Shaping a helical minibinder against a thioredoxin-like protein

A tryptophan, with its broad, flat ring, is the landmark of this site on a thioredoxin-like fold domain-containing protein from Mucorineae. It sits in a loop, with strands and helices forming the neighbouring surface. All structures and binding outcomes here are computational estimates, and none has been measured.

Target sequence: MSFRPPRSLPILTLFHNAKSERSKAALSLLQNKQKNASGEEKYRIDVIDENQQAPTDTQLKQIASFLNSPTPWKEMMLNDQITNAHDAFKALEKKPDLLNCPIVVDWEKGKAVIGSPTLDEIEKMIQARNK

Starting binder, 81 residues: SEEEERQYDEVDELIAEIEAYVAFLLKSGNKEARREGQDLKWEYYRIYQAFWFTGDAEEAIRKMKALREKLRRAVAAELAQ

Co-folded model of the target and the binder:
């Protein structure tokens, strides 16, 4: 007997800065590539707008883990002095623009990419969902 | 199998309830409730990710029930305000 995983759409979470043109372009890219040629959705988009509420300590830790980087806080934050989730959260409550949006998290693959300075890594992540 | 169909039905019911509680918390005017809703939403995503890779419906149901209890407490706390 073989076990079949349940049918589900992958979840891609976008950390979004509505004031950033690159972040708006990332959202458009995710939306424009969401459907295959048959019109079927390839993933769900979860948008977290940093201007409404800062990402939580838990979310920041998970992004850092999923980046698989020796220096995740330097990549995630526009302040080199921030080296942990707690300090990042407190800083982002004061200055949301310190988060290096756009950031996309792929929950099925356990990966995160940052769309700075270009959207290339986000596009690669989306293309990995093409079959 | 009939057992797998029952388990998938139970997972679907848990997902619907969890997502409704999360939506309620995320719409709150209370910053602490919204923060907790975001954290619990991500815990839900982690359970879903594990289920996708393992296919272990029994573990997913167990973890989703535990998460549902956290959500019920958070919703009750918000309603009491």
């Amino acid at each position: 007997m073989s076990f079949r995983p349940p049918r589900s759409l992958p979840i891609l979470t976008l950390f979004h800065n509505a004031k950033s043109e690159r972040s708006k372009a990332a959202l458009s890219l995710l939306q424009n590539k969401q459907k295959n040629a048959s019109g079927e959705e390839k993933y769900r988009i979860d948008v977290i707008d940093e201007n409404q509420q800062a990402p939580t300590d838990t979310q920041l830790k998970q992004i850092a883990s999923f980046l698989n980087s020796p220096t995740p806080w330097k990549e995630m934050m526009l302040n080199d002095q921030i080296t942990n989730a707690h300090d990042a959260f407190k800083a982002l409550e004061k200055k949301p623009d310190l988060l290096n949006c756009p950031i996309v998290v792929d929950w099925e693959k356990g990966k995160a990419v940052i769309g700075s300075p270009t959207l290339d890594e986000i596009e690669k992540m989306i293309q990995a969902r093409n079959k | 199998s009939e057992e797998e169909e029952r388990q998938y039905d139970e997972v679907d019911e848990l997902i619907a309830e969890i997502e409704a509680y999360v939506a309620f918390l995320l719409k709150s005017g209370n910053k602490e409730a919204r923060r907790e809703g975001q954290d619990l939403k991500w815990e839900y995503y982690r359970i879903y990710q594990a289920f996708w890779f393992t296919g272990d419906a029994e573990e997913a149901i167990r973890k989703m029930k535990a998460l549902r209890e956290k959500l019920r407490r958070a919703v009750a706390a918000e309603l009491a305000q």

The binder's second helix lies across the site, meeting the target's Trp107, while its first helix reaches the target's N-terminal loop. Each trial swaps one or more binder residues in the parent, meaning the best design so far.

Q: What does p.Gln49Arg, in the second helix, do?

A: Predicted stability is about unchanged, so the parent stays. Glutamine packs against the target's Trp107 and hydrogen-bonds to its backbone. The longer arginine loses that bond but reaches the target's Phe66 and Gly110, apparently an even trade.

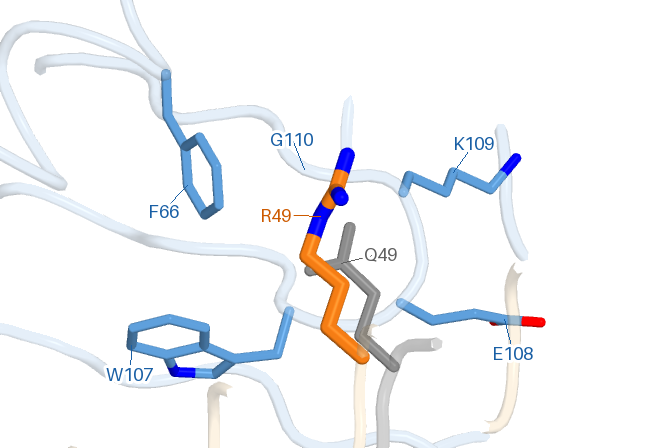
The p.Gln49Arg swap near target Phe66, Trp107 and Gly110, with the old side chain gray, the new one orange and target residues blue. Dashes in these pictures mark polar contacts in a single prediction; the discussion ignores those that don't recur across predictions.

Q: How about p.Tyr45Met, one turn earlier?

A: The prediction hardly moves, and the parent is retained. Methionine packs against the target's Ile11, Asp46 and Trp107 as tyrosine does, but drops the hydrogen bond to Asp46. In this parent, that packing seems sufficient.

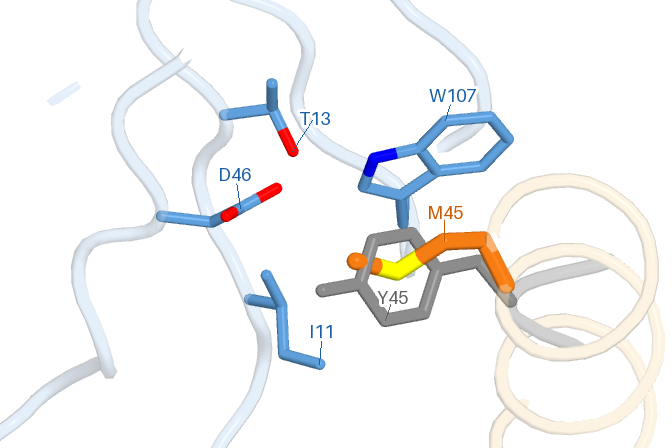
The p.Tyr45Met swap among target Ile11, Asp46 and Trp107.

Q: What follows from p.Phe51Leu, p.Trp52Arg and p.Phe53Ala, late in the second helix?

A: Together they are predicted to stabilize the complex, giving a new parent. Leu51 lets go of the target's Pro6, and Ala53 gives up packing on the target's Glu108 and Lys109. Arg52 replaces tryptophan's hydrogen bond to Glu108 with a salt bridge, bonds to the target's Ser8 backbone and lies against its Leu9 and Pro10. Arginine plausibly suits this acidic spot despite the target's nearby Arg129, though no swap is isolated.

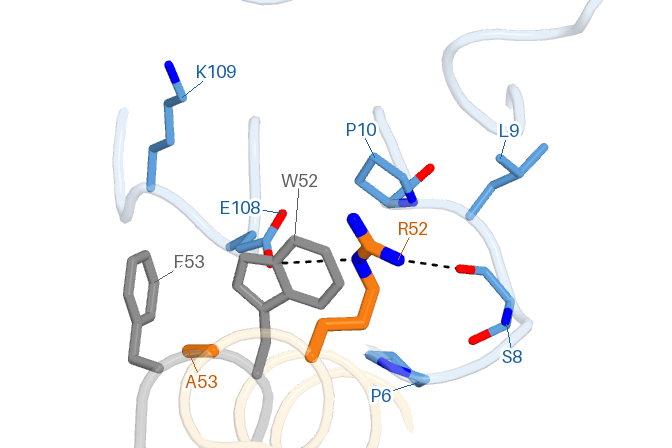
The p.Trp52Arg and p.Phe53Ala swaps near target Ser8, Leu9, Pro10 and Glu108.

Q: What if p.Tyr8Phe in the first helix joins p.Gln38Glu and p.Tyr45His in the second?

A: The set is predicted to destabilize the complex and is dropped. In the parent, Tyr8 grazes the target's Phe3, Gln38 hydrogen-bonds to its Gln59 and Ala54 backbone, and Tyr45 bonds to its Asp46. The variant cannot be placed reliably, leaving the cause open.

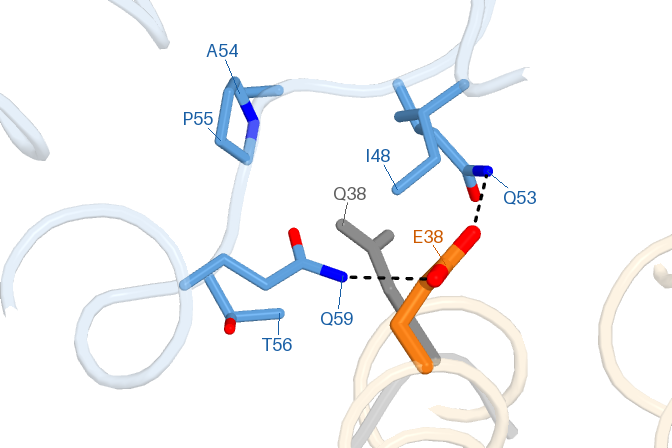
The p.Gln38Glu swap near target Gln53, Ala54 and Gln59.

Q: How do p.Asp39Glu, p.Gln49Leu and p.Arg52Asp fare along the second helix?

A: Strong destabilization is predicted, so the parent stands. Asp39 hydrogen-bonds to the target's Thr56, and Gln49 rests on its Trp107 and Glu108. The variant's position is uncertain, but aspartate at 52 would turn the salt bridge with Glu108 into repulsion, one possible cause.

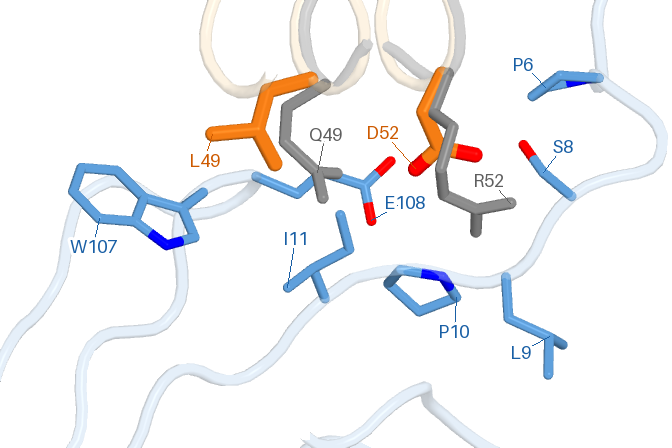
The p.Arg52Asp and p.Gln49Leu swaps, overlaid on the parent's pose, near target Ser8, Trp107 and Glu108.

Q: What does p.Tyr45His do alone?

A: It leaves predicted stability much the same and is not adopted. The smaller ring only brushes the target's Ile11, Thr13, Asp46 and Trp107, losing the Asp46 hydrogen bond. A new bond from binder Arg34 to target Gln53 may compensate, although other bonds disappear.

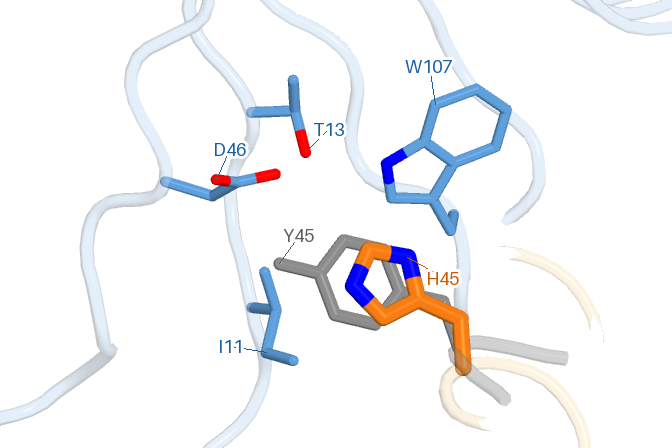
The p.Tyr45His swap among target Ile11, Thr13, Asp46 and Trp107.

Q: And p.Ile15Arg, in the first helix?

A: This swap is predicted to destabilize the complex and is discarded. Ile15 has no lasting hold on the target, and the variant yields no dependable pose, so contacts offer no explanation. Perhaps the isoleucine supports the binder's own fold.

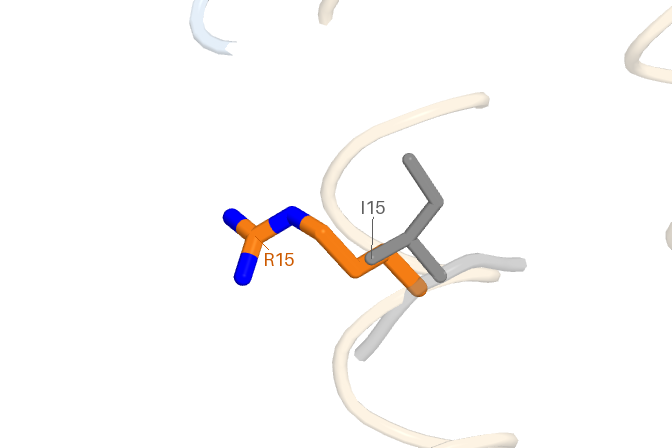
The p.Ile15Arg swap, with no target residue near enough to draw.

Q: What comes of p.Arg34Asn, p.Trp42Glu and p.Arg52Asn in the second helix?

A: They are predicted to destabilize the complex greatly, and the parent remains. Arg34 makes no consistent contact, but Trp42 packs against the target's Phe15, Gln59, Gln62 and Trp107. The new arrangement is unresolved. Putting a charge in that partly aromatic pocket could be costly, as could losing Arg52's salt bridge.

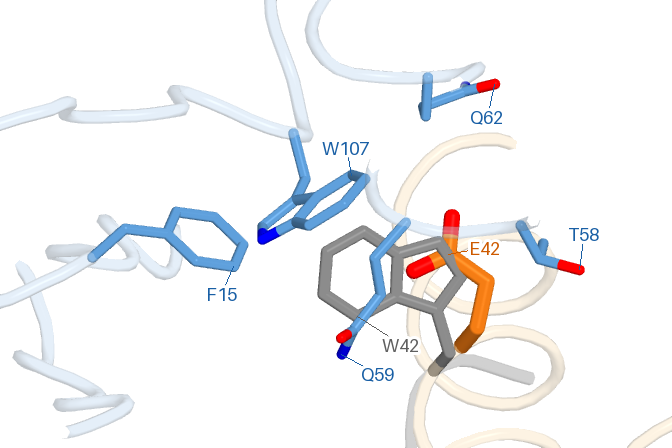
The p.Trp42Glu swap facing target Phe15, Gln59, Gln62 and Trp107.

Q: What happens with p.Glu4Arg and p.Glu5Asp in the first helix, plus p.Asp39Ser in the second?

A: The model predicts destabilization, so none is kept. Neither glutamate steadily touches the target, whereas Asp39 bonds to its Thr56. Serine may be too short to do likewise, but without a trustworthy pose this is conjecture.

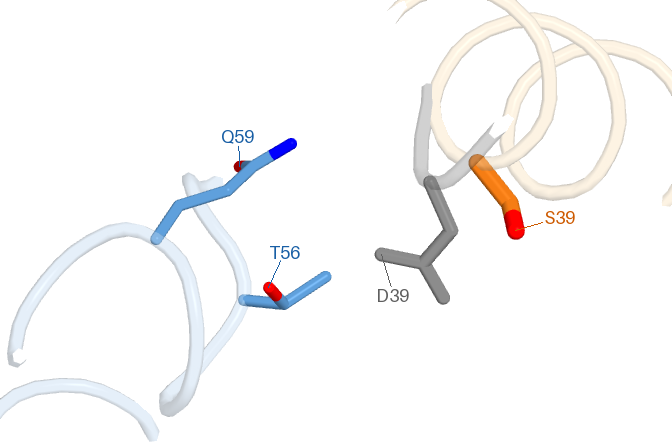
The p.Asp39Ser swap near target Thr56 and Gln59.

Q: What is the effect of p.Gln49Ala?

A: Alanine is predicted to stabilize the complex and enters the parent. It keeps glutamine's packing on the target's Trp107 but leaves its Glu108, while binder Tyr8 settles on target Arg4. A compact, helix-favoring residue may sit more comfortably here, though arginine's earlier neutral result suggests there is room for more.

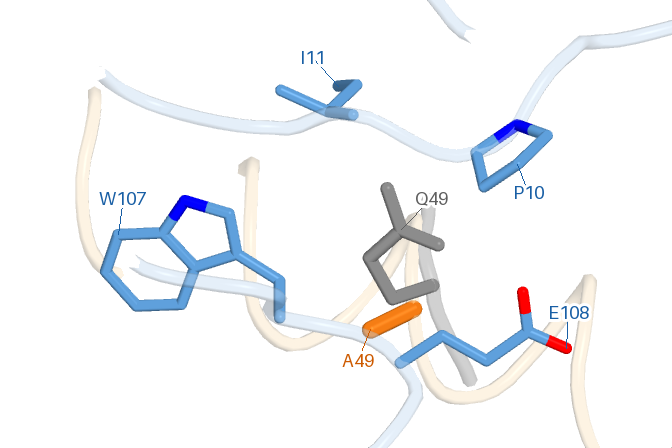
The p.Gln49Ala swap beside target Trp107 and Glu108.

Q: How do p.Gln38Glu, p.Trp42Phe and p.Tyr48Asn combine on the second helix?

A: They are predicted to stabilize the complex greatly, and all are carried forward. Glu38 trades a bond to the target's Ala54 backbone for bonds to its Gln53 and Gln59. Phe42 keeps tryptophan's packing partners and adds the target's Thr13 and Ile48, suggesting that the smaller ring seats better. Asn48 retains tyrosine's bond to the target's Leu9 backbone and packing on its Ile11, and adds a bond to its Ser8. The credit cannot be divided among them.

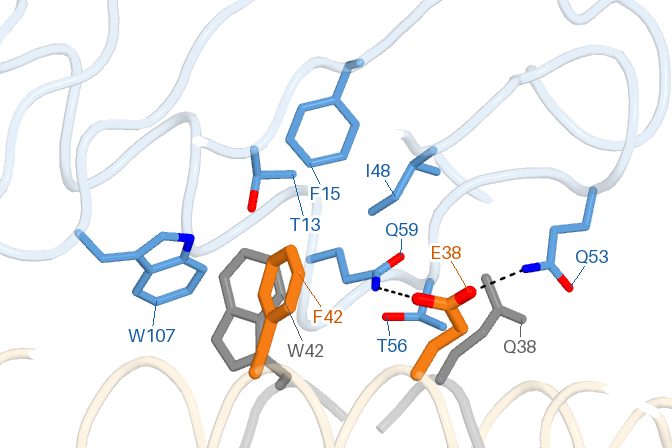
The p.Trp42Phe and p.Gln38Glu swaps near target Thr13, Phe15, Ile48, Gln53 and Gln59.

Q: What do p.Ile15Arg, p.Tyr45His and p.Ala53Val do across the two helices?

A: A large destabilization is predicted, and the parent stays. Arg15 gains a bond to the target's Ser8, but binder Asn48 loses its own. His45 still bonds to the target's Asp46 without packing on it, and Val53, like alanine, only skims the target's Glu108. Binder Asp9 also loses its salt bridge to target Arg7, so the cost may be spread out.

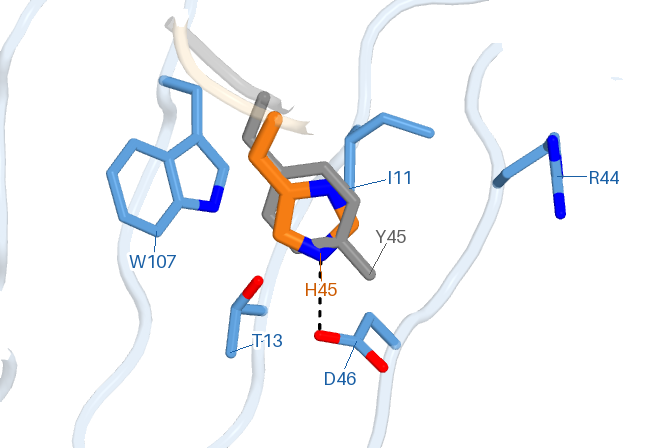
The p.Tyr45His swap near target Ile11, Asp46 and Trp107.

Q: What about p.Glu4Leu, p.Tyr8Phe and p.Asn48Leu?

A: This combination is predicted to destabilize the complex sharply and is set aside. Leu4 and Phe8 gain packing on the target's Phe3. Leu48, however, cannot make asparagine's hydrogen bonds to the target's Ser8 and Leu9, a plausible part of the loss.

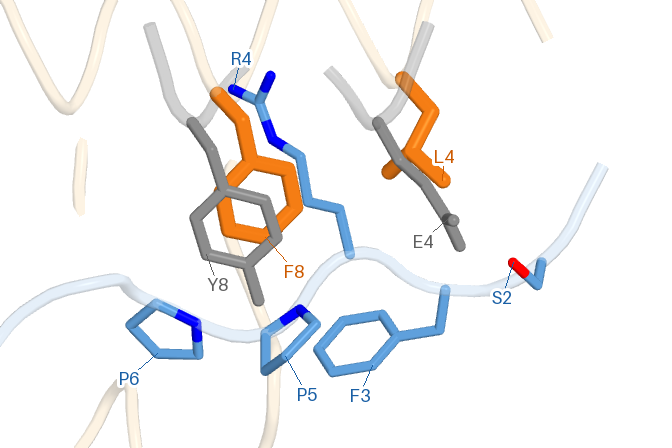
The p.Tyr8Phe and p.Glu4Leu swaps along target Phe3, Arg4 and Pro6.

Q: How does p.Tyr45His alone fare in the present parent?

A: Here it is predicted to destabilize the complex, so tyrosine stays. Histidine keeps the same packing partners but bonds to the target's Trp107 instead of its Asp46, and binder Phe42 slips off target Thr13. Since this swap is neutral in an earlier parent, its effect appears to depend on its neighbours.

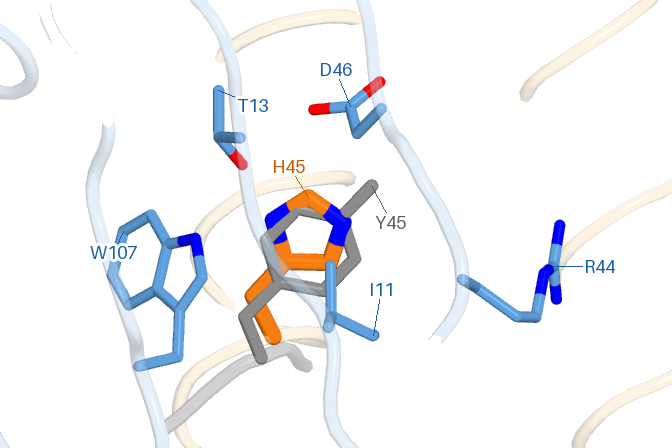
The p.Tyr45His swap between target Ile11, Asp46 and Trp107.

Q: What does p.Tyr8Glu do in the first helix?

A: Marked destabilization is predicted, and the swap is dropped. Tyrosine packs on the target's Arg4 and Pro6, whereas glutamate scarcely reaches its Arg4 and Arg7, and binder Asp9 loses its salt bridge. Opposite charge seems a poor substitute for a ring here.

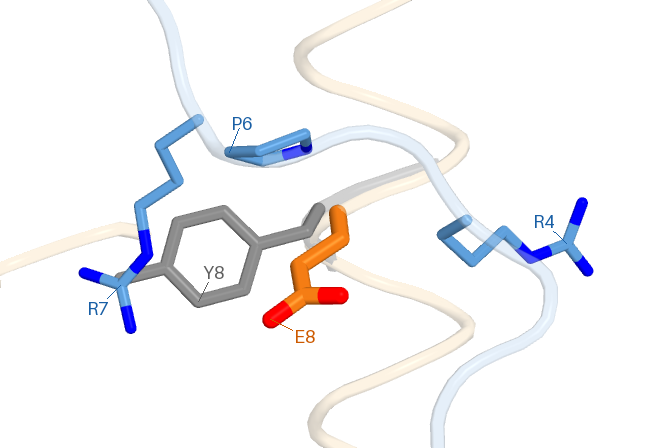
The p.Tyr8Glu swap near target Arg4, Pro6 and Arg7.

Q: What results from p.Glu4Leu, p.Tyr45Met and p.Leu51Ile?

A: The three are predicted to destabilize the complex heavily, leaving the parent in place. Positions 4 and 51 lose only glancing contacts. Met45 keeps its packing but lacks the bond to the target's Asp46, and binder Phe42 leaves target Thr13 and Gln62. The centre may loosen, though no single swap can be blamed.

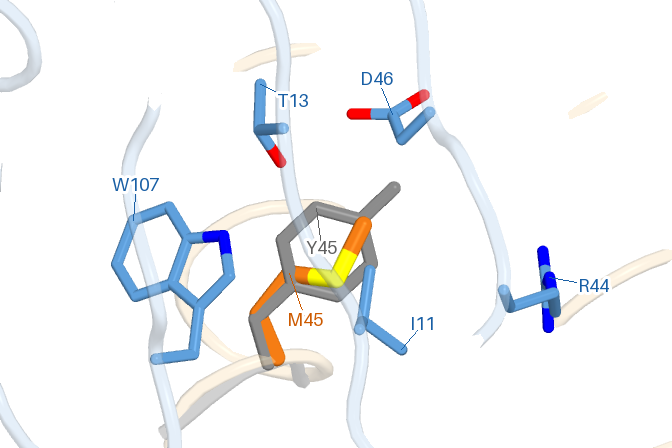
The p.Tyr45Met swap near target Ile11, Thr13, Asp46 and Trp107.

Q: How does the second helix take p.Asp39His, p.Tyr44Val and p.Asn48Trp?

A: The prediction is severe destabilization, so the parent holds. His39 loses the bond to the target's Thr56, and Val44 loses a faint touch on its Ser8 and Ile11. Trp48 packs against the target's Ser8, Ile11 and Arg44 but forfeits asparagine's bonds. Added bulk apparently fails to repay the lost polar contacts.

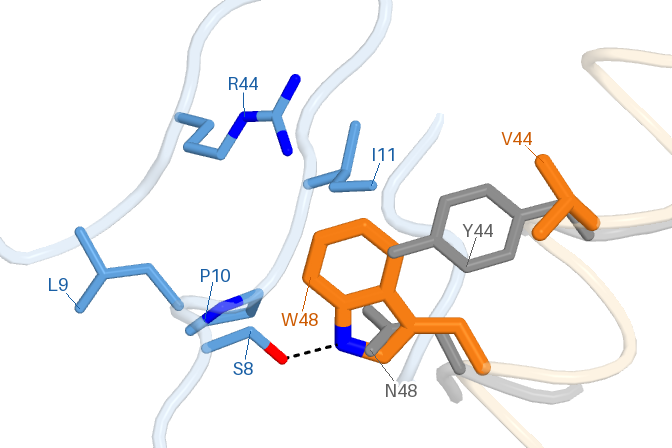
The p.Asn48Trp and p.Tyr44Val swaps near target Ser8, Leu9, Ile11 and Arg44.

Q: What does p.Tyr8Phe do by itself?

A: No appreciable change is predicted, and tyrosine remains. Phenylalanine stays on the target's Pro6 while shifting from its Arg4 to its Arg7. Alongside the glutamate result, this suggests the ring matters more than the hydroxyl.

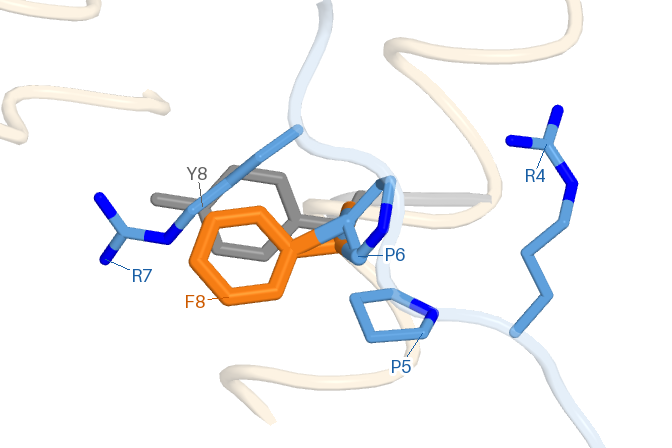
The p.Tyr8Phe swap beside target Arg4, Pro6 and Arg7.

Q: What do p.Asp39His, p.Tyr45Met and p.Ala49Ile do together?

A: They are predicted to destabilize the complex substantially and are not kept. His39 leaves the target's Thr56 and Thr58, and Met45 leaves its Asp46. Ile49 adds packing on the target's Glu108, but binder Asp9 and Asp12 lose their salt bridges to target Arg7. These scattered losses probably outweigh the extra packing.

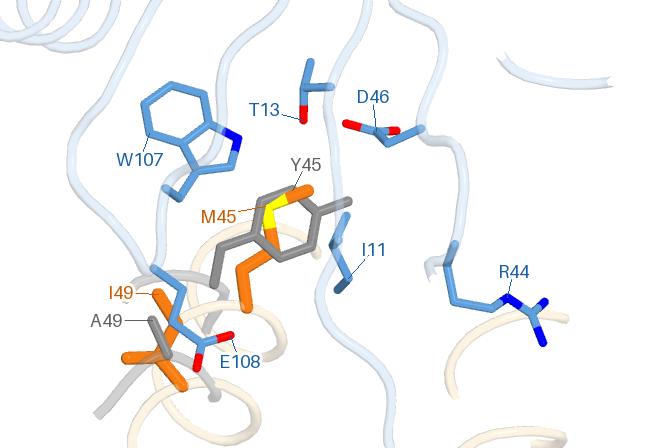
The p.Tyr45Met and p.Ala49Ile swaps near target Ile11, Asp46, Trp107 and Glu108.

The best design overall carries p.Gln38Glu, p.Trp42Phe, p.Tyr48Asn, p.Gln49Ala, p.Phe51Leu, p.Trp52Arg and p.Phe53Ala. It is predicted to form a far more stable complex than the starting binder, with a confidently modelled interface.

Final sequence: SEEEERQYDEVDELIAEIEAYVAFLLKSGNKEARREGEDLKFEYYRINAALRATGDAEEAIRKMKALREKLRRAVAAELAQ

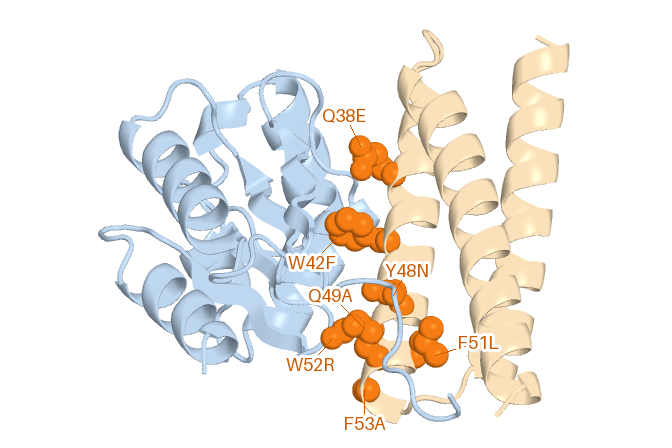
The whole final complex, with the target pale blue, the binder pale orange and side chains that differ from the start as orange spheres.

What does this target want? The predictions favor a compact core around its Trp107: phenylalanine at binder position 42, reaching the target's Thr13, Phe15 and Ile48; tyrosine at 45, spanning its Ile11 and Asp46; and alanine at 49. On the first helix they favor an aromatic ring at 8, against the target's Pro6.

Around that core they favor matched polar partners. Binder Glu38 meets target Gln53 and Gln59, binder Asp39 meets target Thr56, binder Asn48 meets target Ser8 and Leu9, and binder Arg52 meets target Glu108. Salt bridges also join binder Asp9 and Asp12 to target Arg7, binder Glu19 to target Arg44, binder Lys31 to target Glu93, and binder Lys41 to target Asp46.

The predictions disfavor glutamate at binder position 8, arginine at 15 and, once the core is in place, histidine at 45. With less certainty, because these swaps come only in groups, they also argue against acidic residues at 42 or 52, hydrophobic bulk at 48, and replacing Asp39.